# Designing a minibinder for a Nocardioides single-stranded DNA-binding protein

The target, single-stranded DNA-binding protein from Nocardioides: MRNEVVVEGTLARDPVERVLGSGEELWQLQVMVPRVSGPGADWIECSVREGRLRRTVARWSEGDLVRIEGHLRRRFFRTAGATRSVLEVNASAGRLVRRRADA

The starting binder: DALDEFKDRMGVLFDRAEGNPRMFRAFSREWNAAFRDAPVPEALSEEEQERLLRAVEEALREAE

Predicted structure:
């Protein structure tokens, strides 16, 4: 059985550390991946739970070009009393491809 | 359906802002404000989604 994903794209904002309602700690990334055809970018949610990788992504900034490897996972959460879910990349590896150039 | 359209439109706005430092800063400012207390786009209501789209469009127009 195989569940492997590699995405490369631009961070829409600085990585953000979160503590979920379950007590789980993770870092959230919004990776904007250029579409292969057509205008615009795809918004890919990624989460980082592994301690060494969390330290790596904590140094990243909005506009950085990054590469994330992992597997797809559906994460459930509650909002406004309803249960909702998001399909995200659960990261097992990540690297900075290129820092955002200063303006 | 509405969520998919929201994500598509935000992706187009991001693509428009990428490569222009003033526009990207404006995009990022609005994005960070909108998601300060909401962890993922799925947590935004349709009203919040539309408000963010309008705010980003206006901010990009001003930075252009």
């Amino acid at each position: 059985m195989r569940n492997e994903v590699v995405v490369e794209g631009t961070l829409a904002r600085d990585p953000v550390e979160r503590v979920l309602g379950s007590g789980e700690e993770l870092w959230q990334l919004q990776v904007m991946v250029p579409r292969v055809s057509g205008p615009g970018a795809d918004w890919i949610e990624c989460s980082v739970r592994e301690g060494r990788l969390r330290r790596t992504v904590a140094r990243w900034s909005e506009g950085d070009l990054v590469r994330i490897e992992g597997h797809l996972r559906r994460r459930f959460f509650r909002t406004a009393g309803a249960t909702r879910s998001v399909l995200e990349v659960n990261a097992s590896a990540g690297r900075l491809v290129r820092r955002r150039a200063d303006a | 359906d509405a969520l998919d359209e929201f994500k598509d439109r935000m992706g187009v706005l991001f693509d428009r802002a990428e490569g222009n430092p003033r526009m990207f800063r404006a995009f990022s400012r609005e994005w960070n404000a909108a998601f300060r207390d909401a962890p993922v786009p799925e947590a935004l209501s349709e009203e919040e989604q539309e408000r963010l789209l309008r705010a980003v469009e206006e901010a990009l127009r001003e930075a252009e």

Nothing here was measured: all structures and effects on binding are computed predictions.

## Val12Thr and Glu42Leu

How does the starting binder, the first template, respond to these mutations?

Predicted binding is weaker. In the template, helix 1's Val12 grazes the target around Pro39, and loop residue Glu42 lies against target Phe77 and Val86. The variant has no reliable pose, so neither mutation can be singled out.

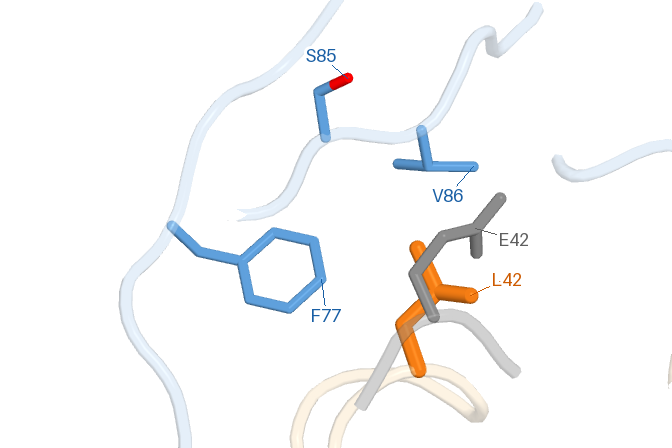
Glu42Leu by target Phe77 and Val86, with the old side chain gray, the new orange and target residues blue. Here and below, any dashes link polar atoms that lie close in one sampled model; only those that persist from model to model count as bonds in the text.

## Asp8Glu and Trp31Arg

What follows from lengthening an acid and charging an aromatic position?

The calculation disfavors the pair. Binder Asp8 pairs with target Arg35, while helix 2's Trp31 covers target Ala12, Arg13, Gln30, Met32 and Trp43. The variant cannot be placed confidently; arginine may suit this partly hydrophobic patch poorly.

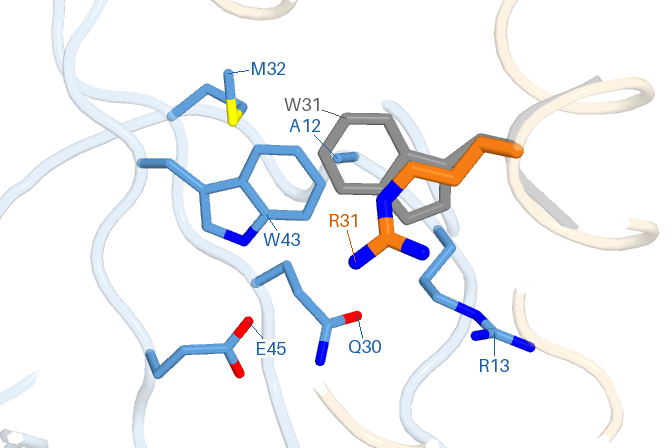
Trp31Arg near target Arg13, Met32 and Trp43.

## Pro39Ile

Does isoleucine in the binder's loop make a difference?

Predicted binding is essentially unchanged. Isoleucine keeps proline's contact with target Arg18 and adds Gln28. Binder Trp31 gains a hydrogen bond to target Gln30, but binder Asn32 leaves target Arg13. The template stays.

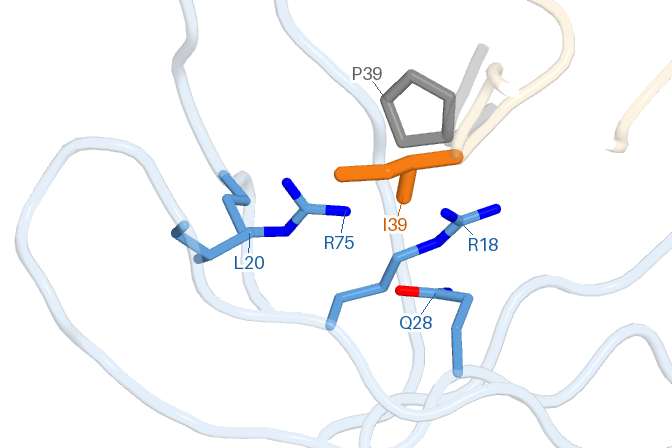
Pro39Ile beside target Arg18 and Gln28.

## Ser28Tyr

What happens when this serine in helix 2 becomes aromatic?

The mutation is predicted to impair binding. Binder Ser28 hydrogen-bonds to target Glu62, and the tyrosine design has no dependable pose. The larger side chain may not fit where serine's short hydroxyl does.

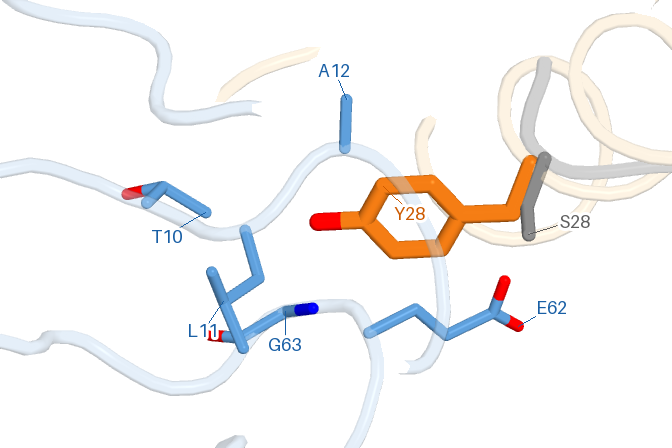
Ser28Tyr near target Glu62 and Gly63.

## Lys7Ile and Ala43Leu

How do two larger hydrophobic surfaces fare?

They are disfavored by the calculation. Binder Lys7 only brushes target Trp43, and binder Ala43 rests on target Phe77. Despite these aromatic neighbors, the variant finds no convincing pose, leaving the cause open.

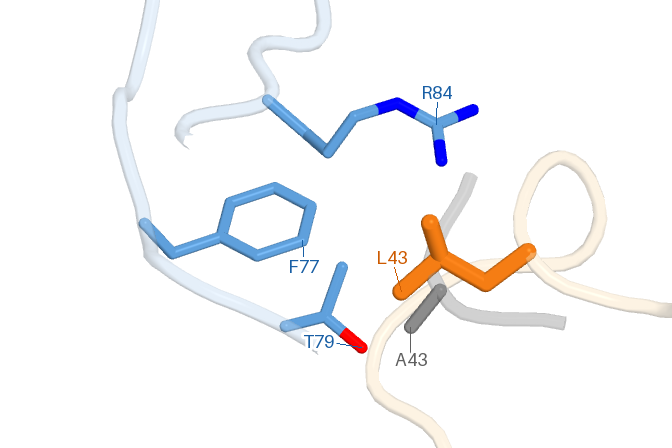
Ala43Leu near target Phe77 and Thr79.

## Asp15Tyr

What does tyrosine do at this position in helix 1?

It is predicted to improve binding, and this design becomes the template. Aspartate touches target Gly40, whereas tyrosine reaches Pro39 too; an uncharged ring plausibly covers this loop better. Elsewhere, binder Trp31 gains a hydrogen bond to target Gln30, and binder Asn32 leaves target Arg13.

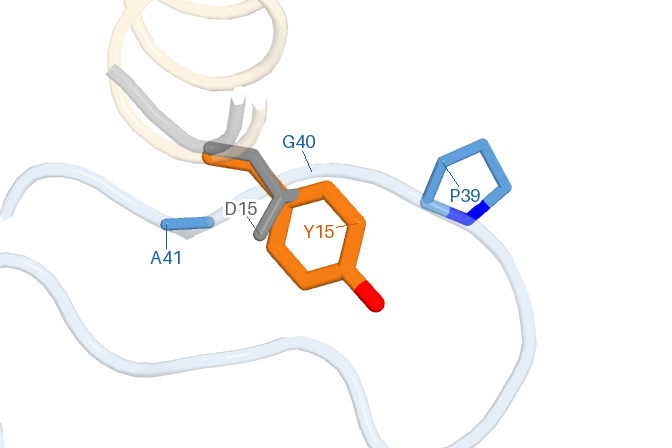
Asp15Tyr beside target Pro39 and Gly40.

## Glu18Trp and Phe24Leu

What comes of adding a ring to helix 1 and removing one from helix 2?

Predicted binding is weaker. Binder position 18 trades a hydrogen bond with target Thr10 for packing against Pro34. Leu24 keeps target Gly63 but loses phenylalanine's contacts with Glu62 and Arg100. Binder Trp31 also loses its hold on target Gln30's polar group and on Met32. Either mutation could be responsible.

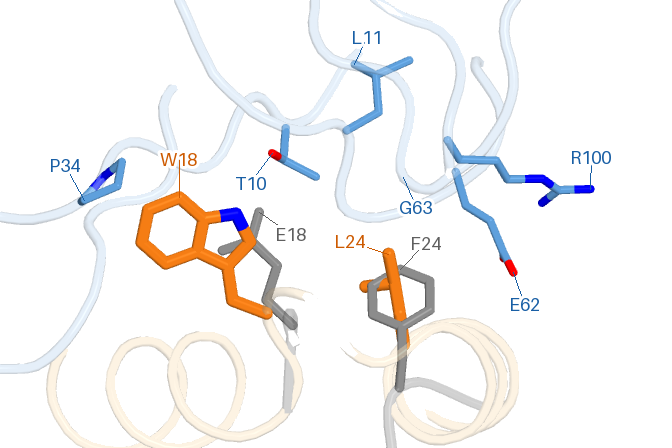
Phe24Leu and Glu18Trp near target Thr10, Pro34 and Gly63.

## Phe24Leu and Trp31Met

How does helix 2 fare with two aromatics replaced?

The calculation strongly favors this design, the new template. Binder Leu24 touches just target Gly63, and Met31 retains only target Gln30 and Trp43. Meanwhile, binder Ser28 settles against target Arg13 and Glu62, and Phe35's backbone exchanges a hydrogen bond with target Arg13 for one with Arg18. Smaller side chains may let the helix seat better, though neither mutation is tested alone.

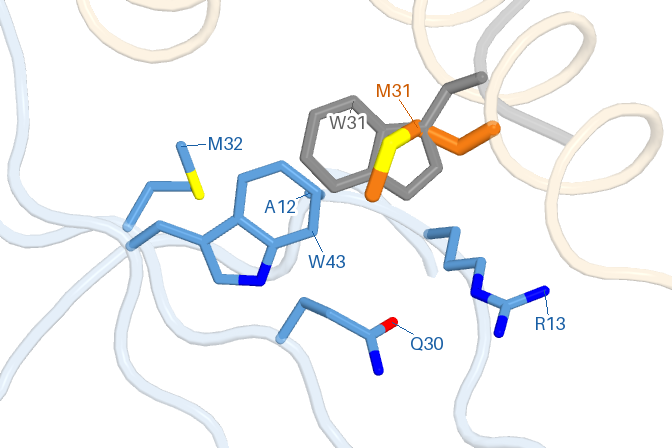
Trp31Met beside target Gln30 and Trp43.

## Leu24Glu and Ala43Ser

What is the effect of making both positions polar?

Predicted binding is much weaker. Binder Glu24 leaves target Gly63 and scarcely reaches Arg100, while Ser43 only skims target Phe77 and Thr79. Binder Glu18's hydrogen bond to target Thr10 also goes. Lost nonpolar packing is a plausible cause, as is placing an acid near target Glu62.

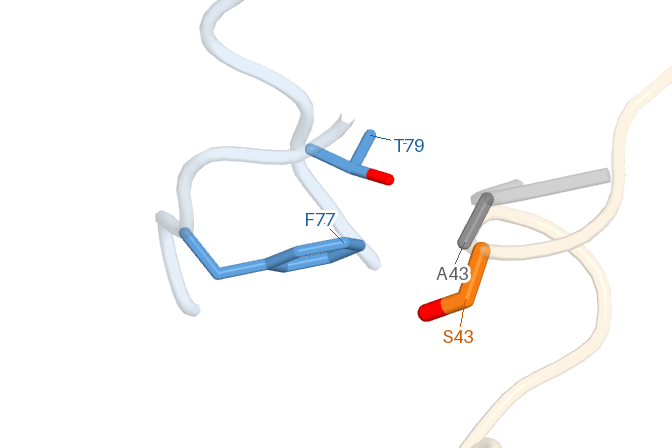
Ala43Ser near target Phe77 and Thr79.

## Lys7Glu and Phe27Arg

Do these mutations at lightly touching positions matter?

They are predicted to impair binding severely. Binder Lys7 and Phe27 merely graze target Trp43 and Ala12, respectively, yet the variant has no reliable pose. Such faint contacts do not explain the result.

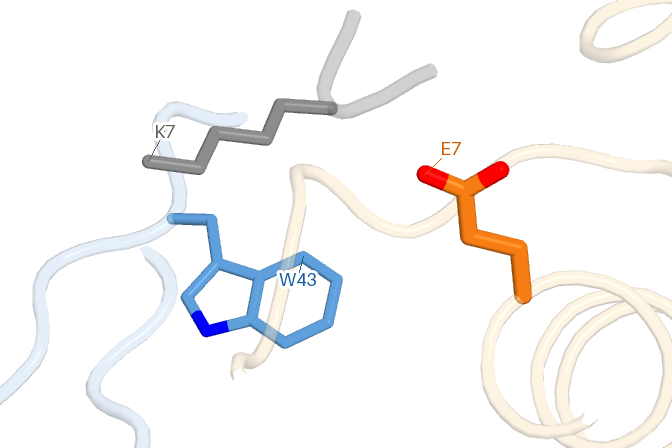
Lys7Glu by target Trp43, overlaid on the template's pose.

## Phe14Lys and Met31Lys

What happens with a lysine in each helix?

The calculation strongly disfavors them. Binder Phe14 covers target Thr10, Ala12 and Met32, and Met31 meets target Gln30 and Trp43. The variant cannot be placed with confidence, perhaps because burying charges on this surface is costly.

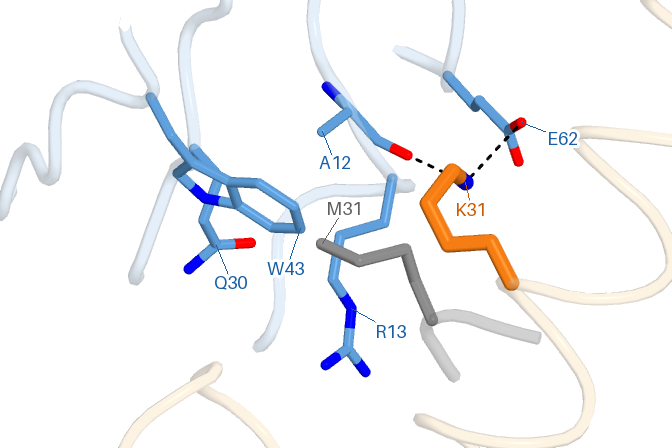
Met31Lys near target Arg13, Gln30 and Trp43.

## Pro41Ile and Glu42Asn

How does the loop respond to these neighboring mutations?

Binding is predicted to be far weaker. Binder Ile41 keeps target Trp43 but drops Glu45. Asn42 retains target Val86 and adds hydrogen bonds to Arg84 and Ser85. However, binder Phe6 leaves target Trp43 and binder Met31 leaves target Gln30, so the loop's gains may come at the helices' expense.

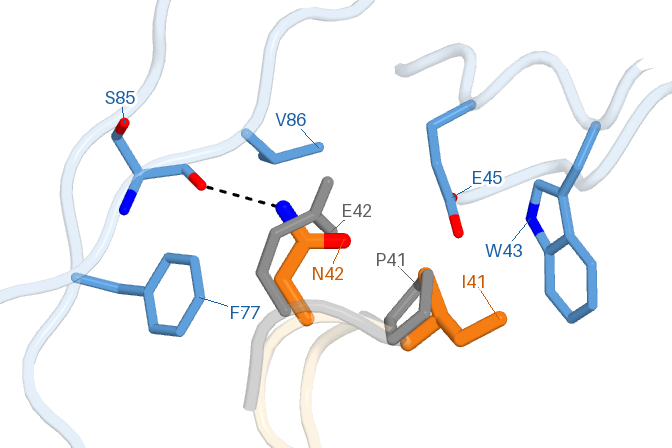
Glu42Asn and Pro41Ile near target Trp43, Ser85 and Val86.

## Tyr15Ile and Pro41Ala

What do smaller nonpolar residues do here?

Predicted binding is stronger, making this the template. Binder Ile15 keeps target Gly40 and exchanges Pro39 for Pro34 and Ala41. The binder's own Ala41 retains target Trp43 but loses Glu45, and binder Lys7 now lies against target Trp43. Isoleucine may fit the target loop more snugly, but the credit cannot be divided.

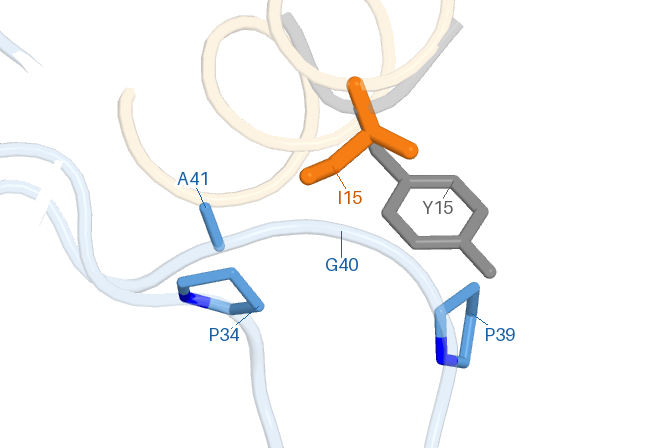
Tyr15Ile beside target Pro34, Gly40 and Ala41.

## Leu24Ile

Does the side chain's branching matter?

The calculation shows no clear preference, and the template stays. Both isomers lie against target Glu62 and Gly63, suggesting that either shape serves. Added contacts from binder Pro21 and Phe27 to target Ala101 and Ala12 bring no evident gain.

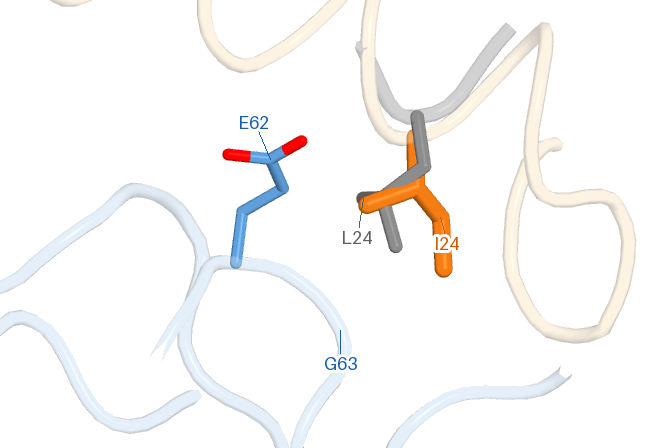
Leu24Ile beside target Glu62 and Gly63.

## Ala41Lys

What does a long, charged side chain do in the loop?

It is predicted to impair binding greatly. Binder position 41 leaves target Trp43, and its backbone bonds to target Arg18 instead. Binder Glu42 gains a salt bridge with target Arg75, but the backbones of binder Phe35 and Pro39 lose hydrogen bonds to target Arg18 and Gln28. Lysine apparently rearranges the loop.

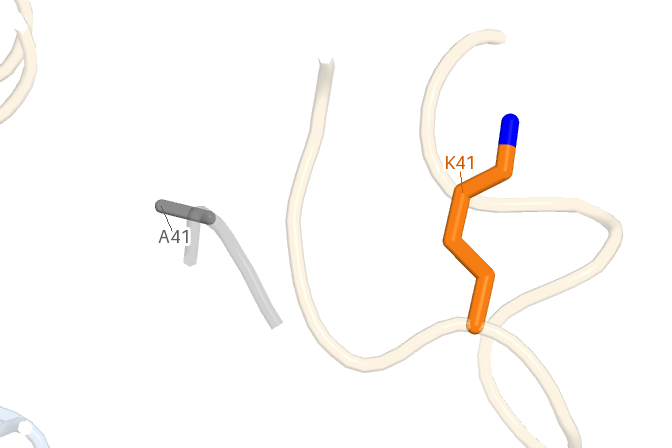
Ala41Lys, with the old binder overlaid on the new pose.

## Phe27Ile and Ala43Arg

How do isoleucine in helix 2 and arginine in the loop fare together?

The pair is disfavored by the calculation. Binder position 27 loses its faint touch on target Ala12, while Arg43 keeps alanine's contact with target Phe77. Binder Leu24 and Ser28 lose, respectively, their packing and hydrogen bond at target Glu62, and binder Arg25 approaches the like-charged target Arg100. A shift in helix 2 may be the cause.

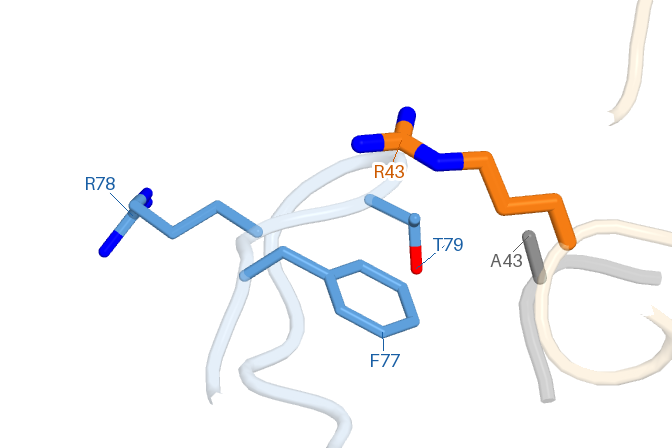
Ala43Arg near target Phe77 and Arg78.

## Ser28Asp and Glu42Tyr

What results from adding an acid to helix 2 and removing one from the loop?

Predicted binding is much weaker. In the template, Ser28 hydrogen-bonds to target Glu62, and Glu42 touches target Phe77 and Val86 while its backbone bonds to Arg84. The variant lacks a trustworthy pose. Aspartate could repel target Glu62, though tyrosine may also contribute.

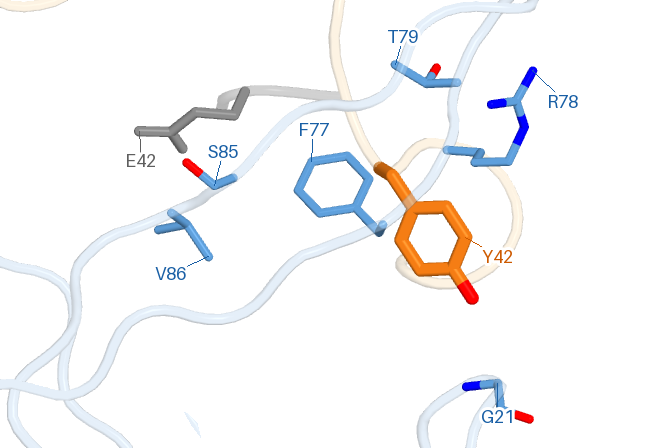
Glu42Tyr near target Phe77 and Val86, overlaid on the template's pose.

## Asp8Glu and Phe14His

What follows from a longer acid and a more polar ring in helix 1?

Predicted binding stays about level, so the template is kept. Binder Glu8 preserves the salt bridge with target Arg35, and His14 covers target Thr10, Ala12 and Met32 as phenylalanine does. This tolerance suggests that Trp31Arg drove the earlier loss alongside Asp8Glu, although the templates differ.

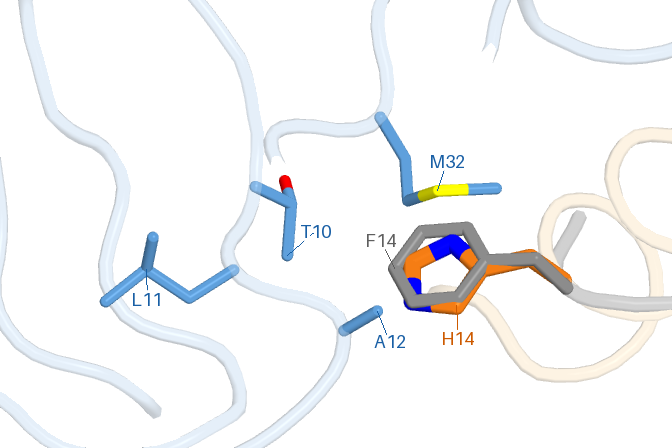
Phe14His beside target Thr10, Ala12 and Met32.

## What the target wants from a binder

The best design carries Asp15Ile, Phe24Leu, Trp31Met and Pro41Ala, and its predicted binding is far stronger than the starting binder's, with a confidently modelled interface.

Its sequence is: DALDEFKDRMGVLFIRAEGNPRMLRAFSREMNAAFRDAPVAEALSEEEQERLLRAVEEALREAE

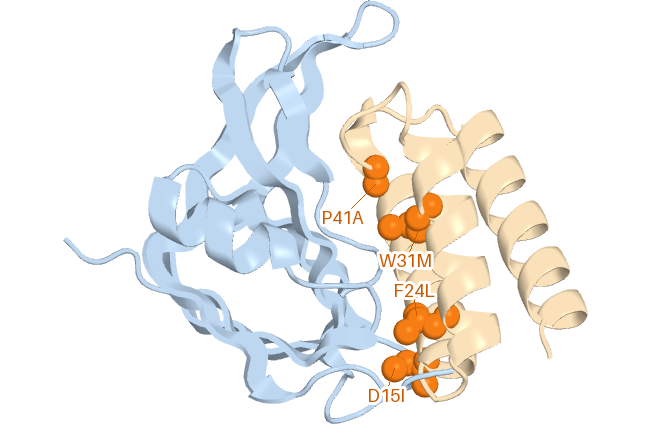
The final complex, with the target pale blue, the binder pale orange and mutated side chains as orange spheres.

The predictions favor largely nonpolar packing around target Trp43, supplied by binder Phe6, Lys7, Met10, Met31, Phe35 and Ala41. They also favor a ring at binder position 14 over target Thr10, Ala12 and Met32, an uncharged residue such as isoleucine at 15 against target Gly40, and leucine or isoleucine at 24 beside target Gly63. Binder Val40, Glu42 and Ala43 cover target Phe77.

The favored designs keep an acid at binder position 8 for target Arg35, serine at 28 for target Glu62, and backbone hydrogen bonds from binder Gly11, Phe35, Pro39 and Glu42.

The calculation argues against tyrosine at binder position 28 and lysine at 41. Less certainly, because these come from paired mutations, it disfavors positive charge at 14, 27 or 31, acids at 7, 24 or 28, and replacing Glu42 or Ala43. Extra contacts alone do not ensure stronger predicted binding, especially when they displace existing ones.